Researcher: A tyrosine on one helix of the bacterial transcriptional regulator MntR meets all three binding loops of our starting nanobody. Numbering runs sequentially along each chain, not by an antibody scheme.

Target: MKIQKAAEDYLETMLMLKEEKGYIRSIDIAQHLGVTKPSVTYSTKRLRENGYITMDNDGLITLTETGMEIATRIYTRHKVLTDLFTKLGVPADIAREDACKVEHDLSPETFEAICEANKKF

Starting binder: EVQLVESGGGVVQPGRSLRLSCAASGFTLGKLIMHWVRQAPGKGLEWIGNILLGSYTEYNPSLKSLVTISRDDSTNTLYLQMNSLRAEDTAIYYCARGFKFPGSVEVTPEDFDYWGKGTLVTVSS

Modeller: The structures and effects we discuss are computed predictions, plausible but unverified by experiment. Each design is compared with the reference, meaning the best design so far.

Researcher: Does L to P at position 53, in CDR2, make the binder hold the target more tightly?

Modeller: Seemingly yes, by the prediction, and this design becomes the reference. Proline keeps leucine's contacts with target T72 and T76 but gives up R73. Its ring restricts the backbone, which may steady the loop against the helix.

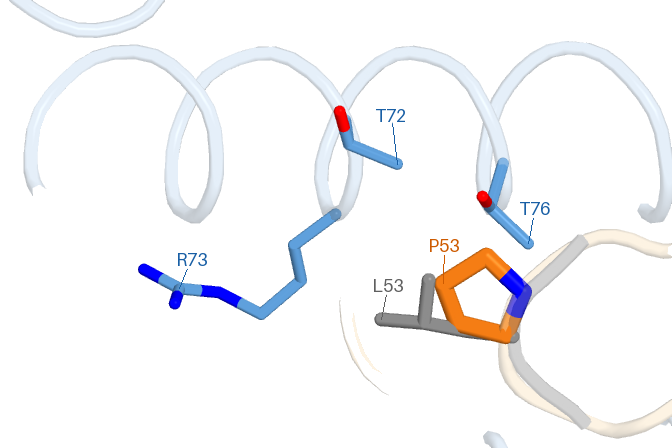
L to P at position 53, with the old side chain gray, the new one orange, and target T72, R73 and T76 blue. In every panel, a dashed line is a polar contact in that particular model; some don't hold up in repeat predictions, and the text doesn't count them.

Researcher: Should F to L at position 101, in CDR3, bind worse than the reference?

Modeller: No, it should bind about the same, so phenylalanine stays. Leucine trades contacts with target L15 and Y75 for E20, while the backbone hydrogen bond to E19 survives. The aromatic ring appears dispensable.

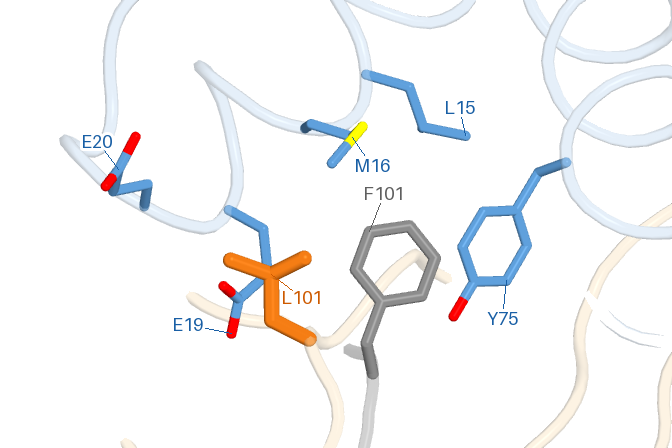
F to L at position 101, beside target L15, E19, E20 and Y75.

Researcher: Is F to L at position 99, with P to K at position 102, predicted to be an improvement?

Modeller: Yes, a large one, and both CDR3 substitutions carry forward. Binder L99 keeps target L15 and M68, loses L63, and adds K18 and E19. Where proline had no steady contact, binder K102 forms a backbone-to-backbone hydrogen bond with target E19, while binder F101 leaves that glutamate for target K21. Lysine has the backbone NH that proline lacks, which may help, but this pair does not separate the two effects.

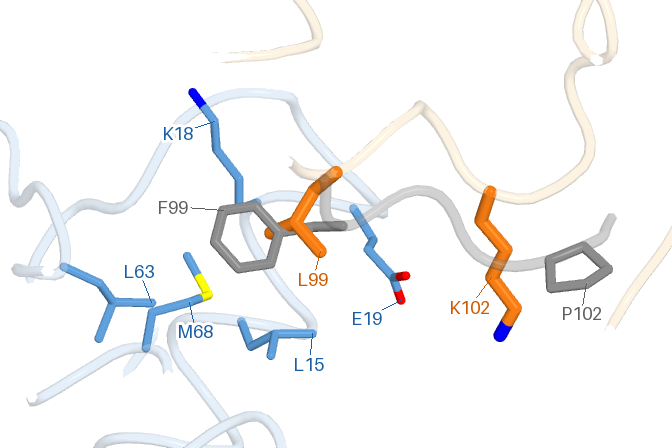
F to L at position 99 and P to K at position 102, with target L15, K18, E19 and M68.

Researcher: Suppose we introduce Y to N at position 56 and F to R at position 101. What happens to binding?

Modeller: It is predicted to weaken greatly. In CDR2, binder Y56 lies across target K79, V80 and D83. The smaller asparagine keeps only V80 of these, though it hydrogen-bonds to N118. Binder R101 retains target K21 and G22 but loses E20. Lost aromatic packing is a plausible cause, though either substitution could contribute.

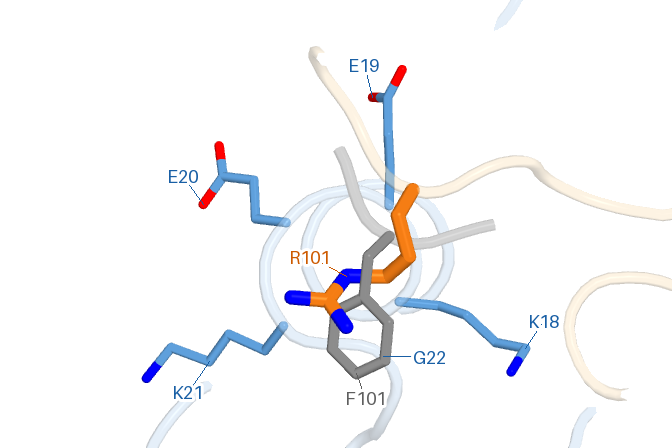
F to R at position 101, near target E20, K21 and G22.

Researcher: Does Y to G at position 56, with L to W at position 99, tighten the hold?

Modeller: Seemingly not; the modelled grip loosens sharply. Glycine removes the tyrosine's packing, and the bulky tryptophan exchanges target K18 and E19 for Y75. The whole binder shifts, and its K31 and L32 lose their contacts.

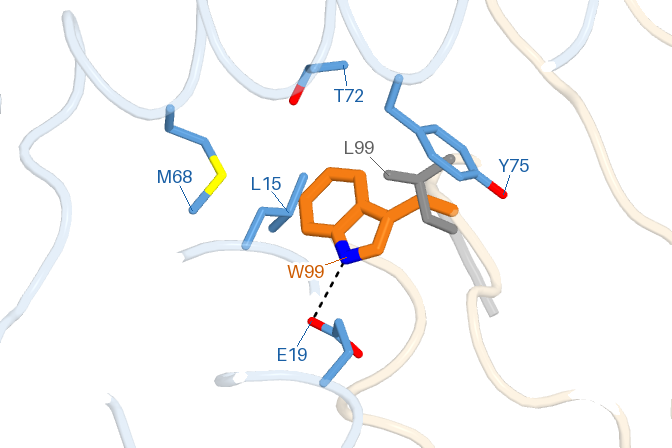
L to W at position 99, with the old binder laid onto the new pose near target L15, M68 and Y75.

Researcher: Should P to L at position 53, with K to P at position 102, bind worse?

Modeller: Yes, it is expected to be far worse. Leucine regains target R73, but proline loses the backbone bond to target E19. Binder L99 is still present, so it apparently cannot sustain the earlier gains alone.

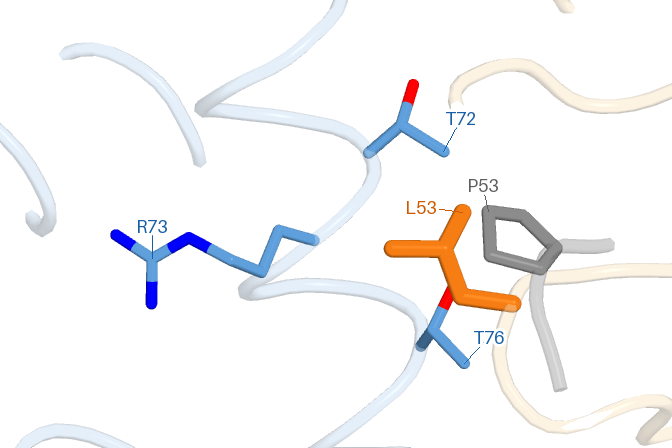
P to L at position 53, against target T72, R73 and T76.

Researcher: Is F to P at position 101 a predicted improvement?

Modeller: No, it is roughly equal, and the reference stands. Phenylalanine rests against target E20, K21 and G22, whereas proline only grazes E19. That packing seems to contribute little.

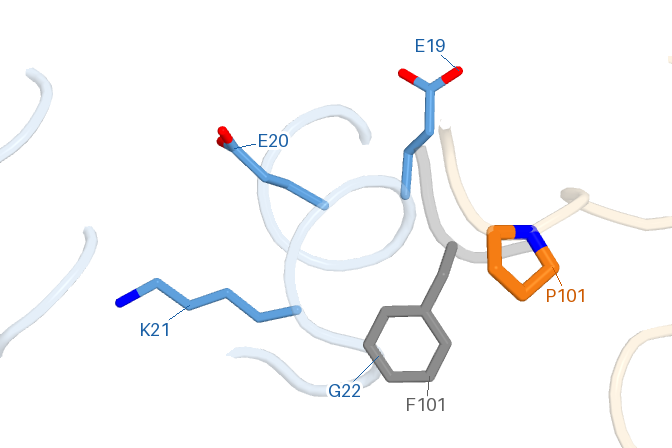
F to P at position 101, beside target E19, E20, K21 and G22.

Researcher: What would G to Y at position 54, with F to L at position 101, do to binding?

Modeller: It is predicted to improve, and both substitutions enter the reference. Glycine only brushes target K119, but tyrosine reaches F111, E112 and C115. Binder L101 keeps just target K21. Since that leucine was neutral earlier, the added CDR2 packing is the likelier source of the gain.

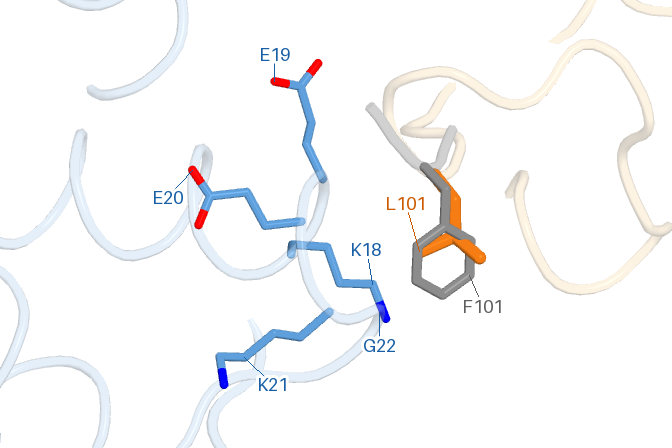
F to L at position 101, near target E20, K21 and G22.

Researcher: Does F to H at position 27, with L to W at position 101, hold on more tightly?

Modeller: Seemingly not; the predicted grip is much looser. Histidine loses a faint CDR1 contact with target E65, while tryptophan adds target E19 and E20. Elsewhere, binder L32 leaves target M68 and E69, so a disturbed CDR1 may outweigh the extra packing.

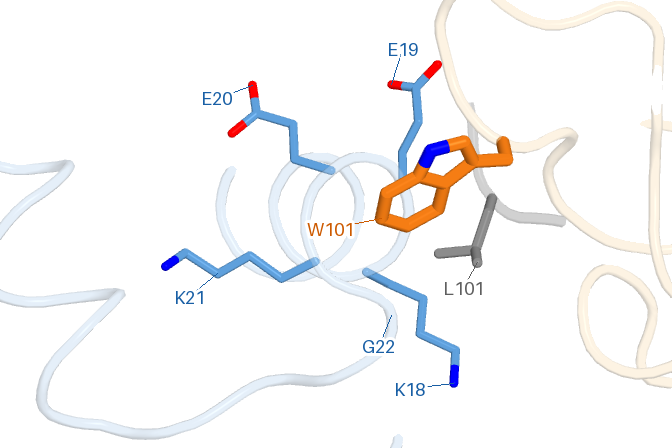
L to W at position 101, beside target E19, E20 and K21.

Researcher: Should L to F at both positions 99 and 101 bind worse?

Modeller: Yes, it is predicted to be worse than the reference. Binder F99 gains target E19 and Y75 but loses M68, and binder F101 adds target E19 and E20. These two side chains were interchangeable at 101 earlier, which suggests that leucine fits better at 99.

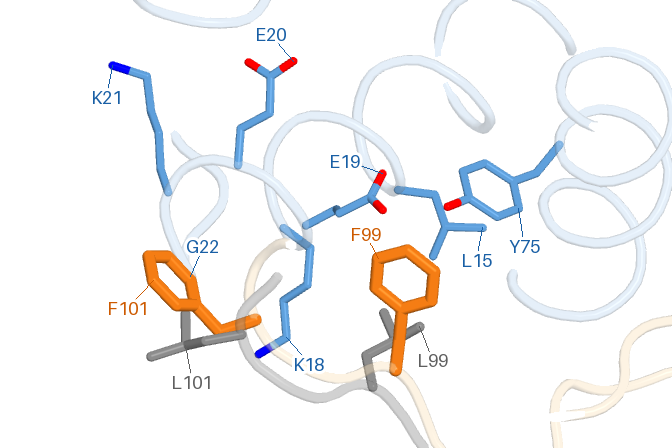
L to F at positions 99 and 101, with target L15, K18, E19, K21 and Y75.

Researcher: Is Y to R at position 54, with Y to F at position 56, expected to be an improvement?

Modeller: No, it is roughly equal, so both tyrosines stay. Arginine loses target F111 but keeps C115, adds T76 and forms a salt bridge with E112. Phenylalanine preserves the packing at 56 without the hydrogen bond to target D83, suggesting that the ring matters more than the hydroxyl.

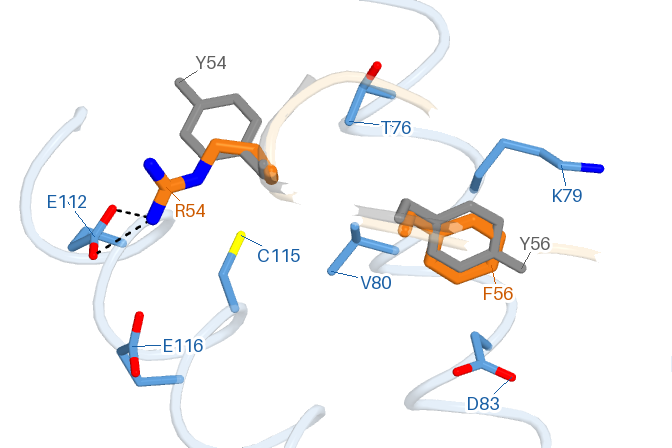
Y to R at position 54 and Y to F at position 56, with target K79, D83, E112 and C115.

Researcher: Suppose we introduce L to T at position 52 and E to Y at position 58. What follows?

Modeller: Predicted binding falls steeply. Binder L52 sits against target Y75 and T76, while the shorter threonine scarcely reaches T76. Tyrosine at 58 touches target K79 but cannot replace glutamate's salt bridge. Either CDR2 loss could matter.

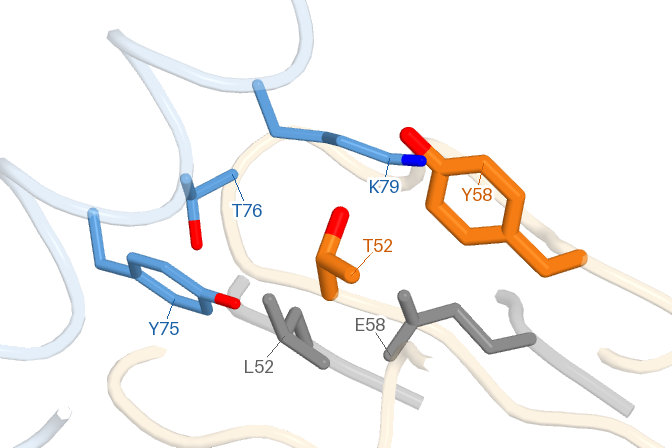
L to T at position 52 and E to Y at position 58, with target Y75, T76 and K79.

Researcher: Does F to V at position 27, with R to E at position 97, strengthen the grip?

Modeller: Seemingly not; the computed grip loosens. Neither new residue makes a steady contact. Reversing the charge at 97 removes CDR3's salt bridge with target E65 and may repel it. Binder L32 also loses its packing, as in the other design altering position 27.

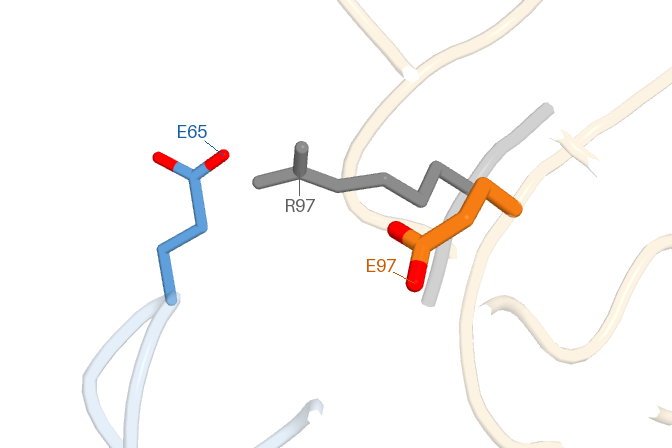
R to E at position 97, near target E65.

Researcher: Should L to K at position 32, with P to S at position 53, bind worse?

Modeller: Yes, far worse in the prediction. Lysine gives up leucine's packing against target M68 and E69 and only skims E65. Serine keeps target T76 but loses T72, and binder R97 loses its salt bridge. Polar side chains may suit this stretch of helix poorly.

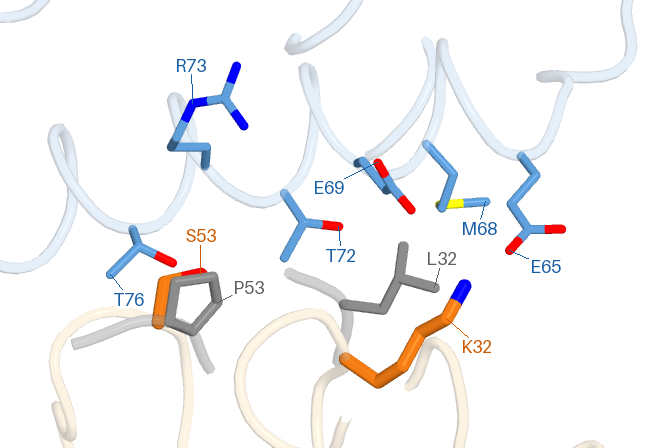
L to K at position 32 and P to S at position 53, with target E65, M68, E69, T72 and T76.

Researcher: Is E to Y at position 58 alone predicted to be an improvement?

Modeller: No, a large step backward. Tyrosine gains a hydrogen bond to target D83, but the salt bridge with K79 disappears, and binder Y56 stops packing against both. This substitution is damaging by itself, probably because glutamate pairs with the lysine while leaving room for the neighbouring ring.

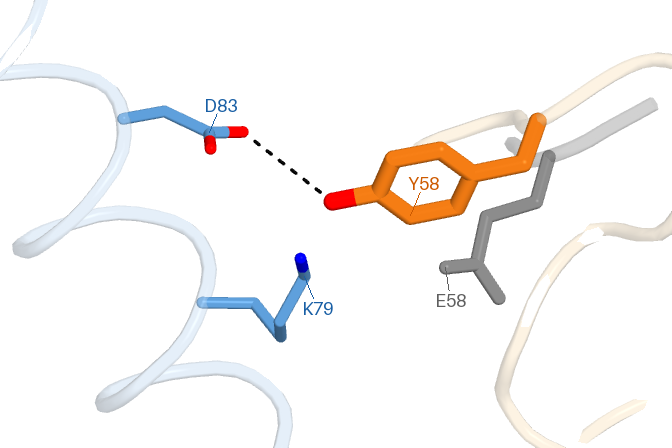
E to Y at position 58, beside target K79 and D83.

Researcher: What would happen with L to W at position 32 and L to M at position 52?

Modeller: Binding is expected to weaken. Tryptophan keeps target M68 but swaps E69 for E65, and methionine adds target K79 to leucine's contacts. Binder I33 loses target Y75, so the new side chains may unsettle nearby packing despite remaining hydrophobic.

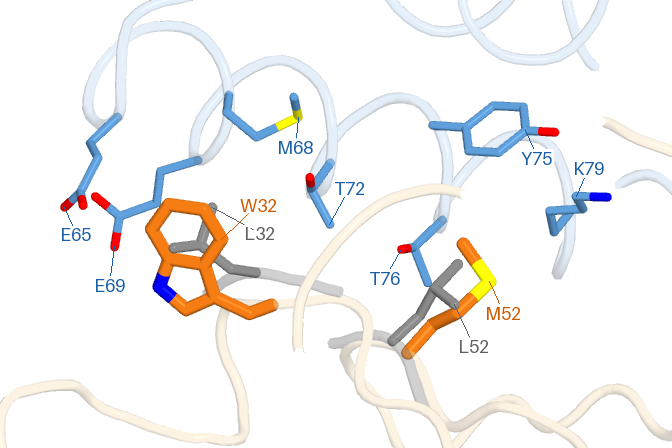
L to W at position 32 and L to M at position 52, with target E65, M68, E69, Y75 and K79.

Researcher: Does L to K at position 32, with Y to W at position 54, hold the target more tightly?

Modeller: Seemingly not; the modelled hold is far weaker. Lysine forms salt bridges with target E65 and E69 but leaves M68. Tryptophan keeps target F111 and C115, trading E112 for R73, T76 and R77. Meanwhile binder R97 loses its salt bridge, and binder I33 and P53 lose some packing. The new contacts apparently fail to repay those displaced.

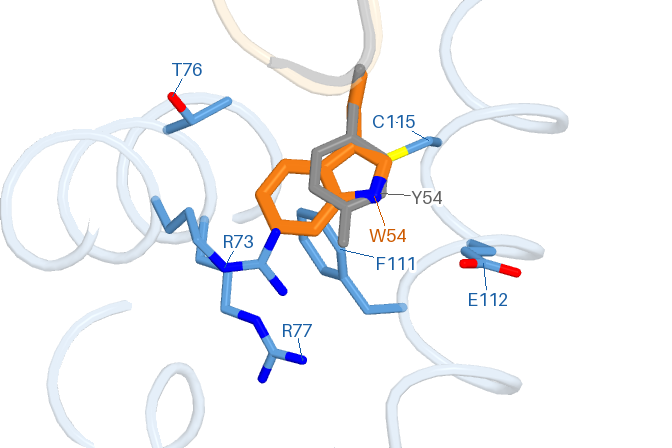
Y to W at position 54, among target R73, T76, R77, F111, E112 and C115.

Researcher: Should L to R at position 99 bind worse?

Modeller: Yes, it is predicted to be far worse. Leucine nestles among target L15, K18 and M68, whereas arginine hardly reaches M68. Binder K102 also loses its backbone bond to target E19. A long, charged side chain probably fits this largely nonpolar patch badly.

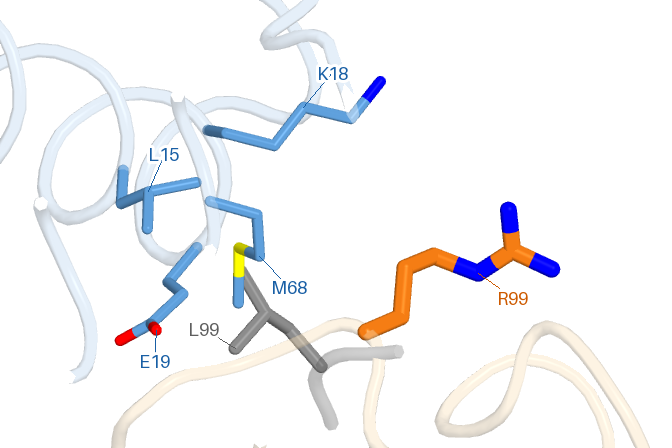
L to R at position 99, with target L15, K18, E19 and M68.

Researcher: Which design is best overall?

Modeller: The one with P53, Y54, L99, L101 and K102. It is predicted to bind far better than the start, and its interface is modelled with confidence.

Final binder: EVQLVESGGGVVQPGRSLRLSCAASGFTLGKLIMHWVRQAPGKGLEWIGNILPYSYTEYNPSLKSLVTISRDDSTNTLYLQMNSLRAEDTAIYYCARGLKLKGSVEVTPEDFDYWGKGTLVTVSS

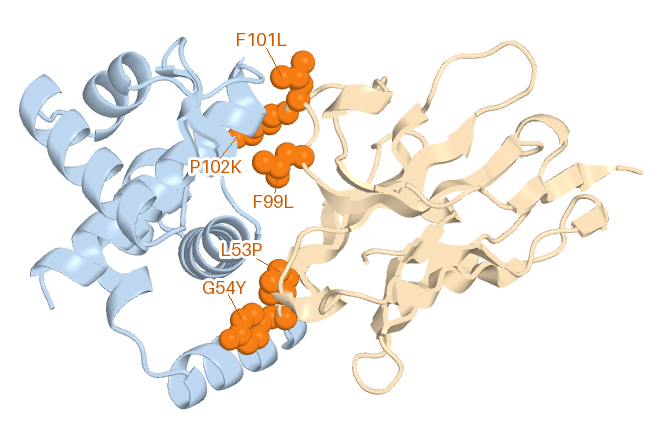
The final complex, with the target pale blue, the binder pale orange and side chains that differ from the start as orange spheres.

Researcher: What does this target want from a binder?

Modeller: The predictions favor moderately sized nonpolar side chains against its helices: binder L32 and L99 around target M68, and binder I33, L52 and P53 along target T72, Y75 and T76. They favor an aromatic ring at binder position 56 and a side chain at 54 that reaches target E112 and C115, as tyrosine or arginine does.

The preferred polar links join binder E58 to target K79, binder R97 to target E65, and the backbone of binder K102 to that of target E19. Binder position 101 is more forgiving, accepting leucine, phenylalanine or proline.

The clearest things to avoid in the binder are tyrosine at 58 and arginine at 99. Paired substitutions also argue, less directly, against aromatics at 99, small residues at 56, lysine or tryptophan at 32, and replacing F27.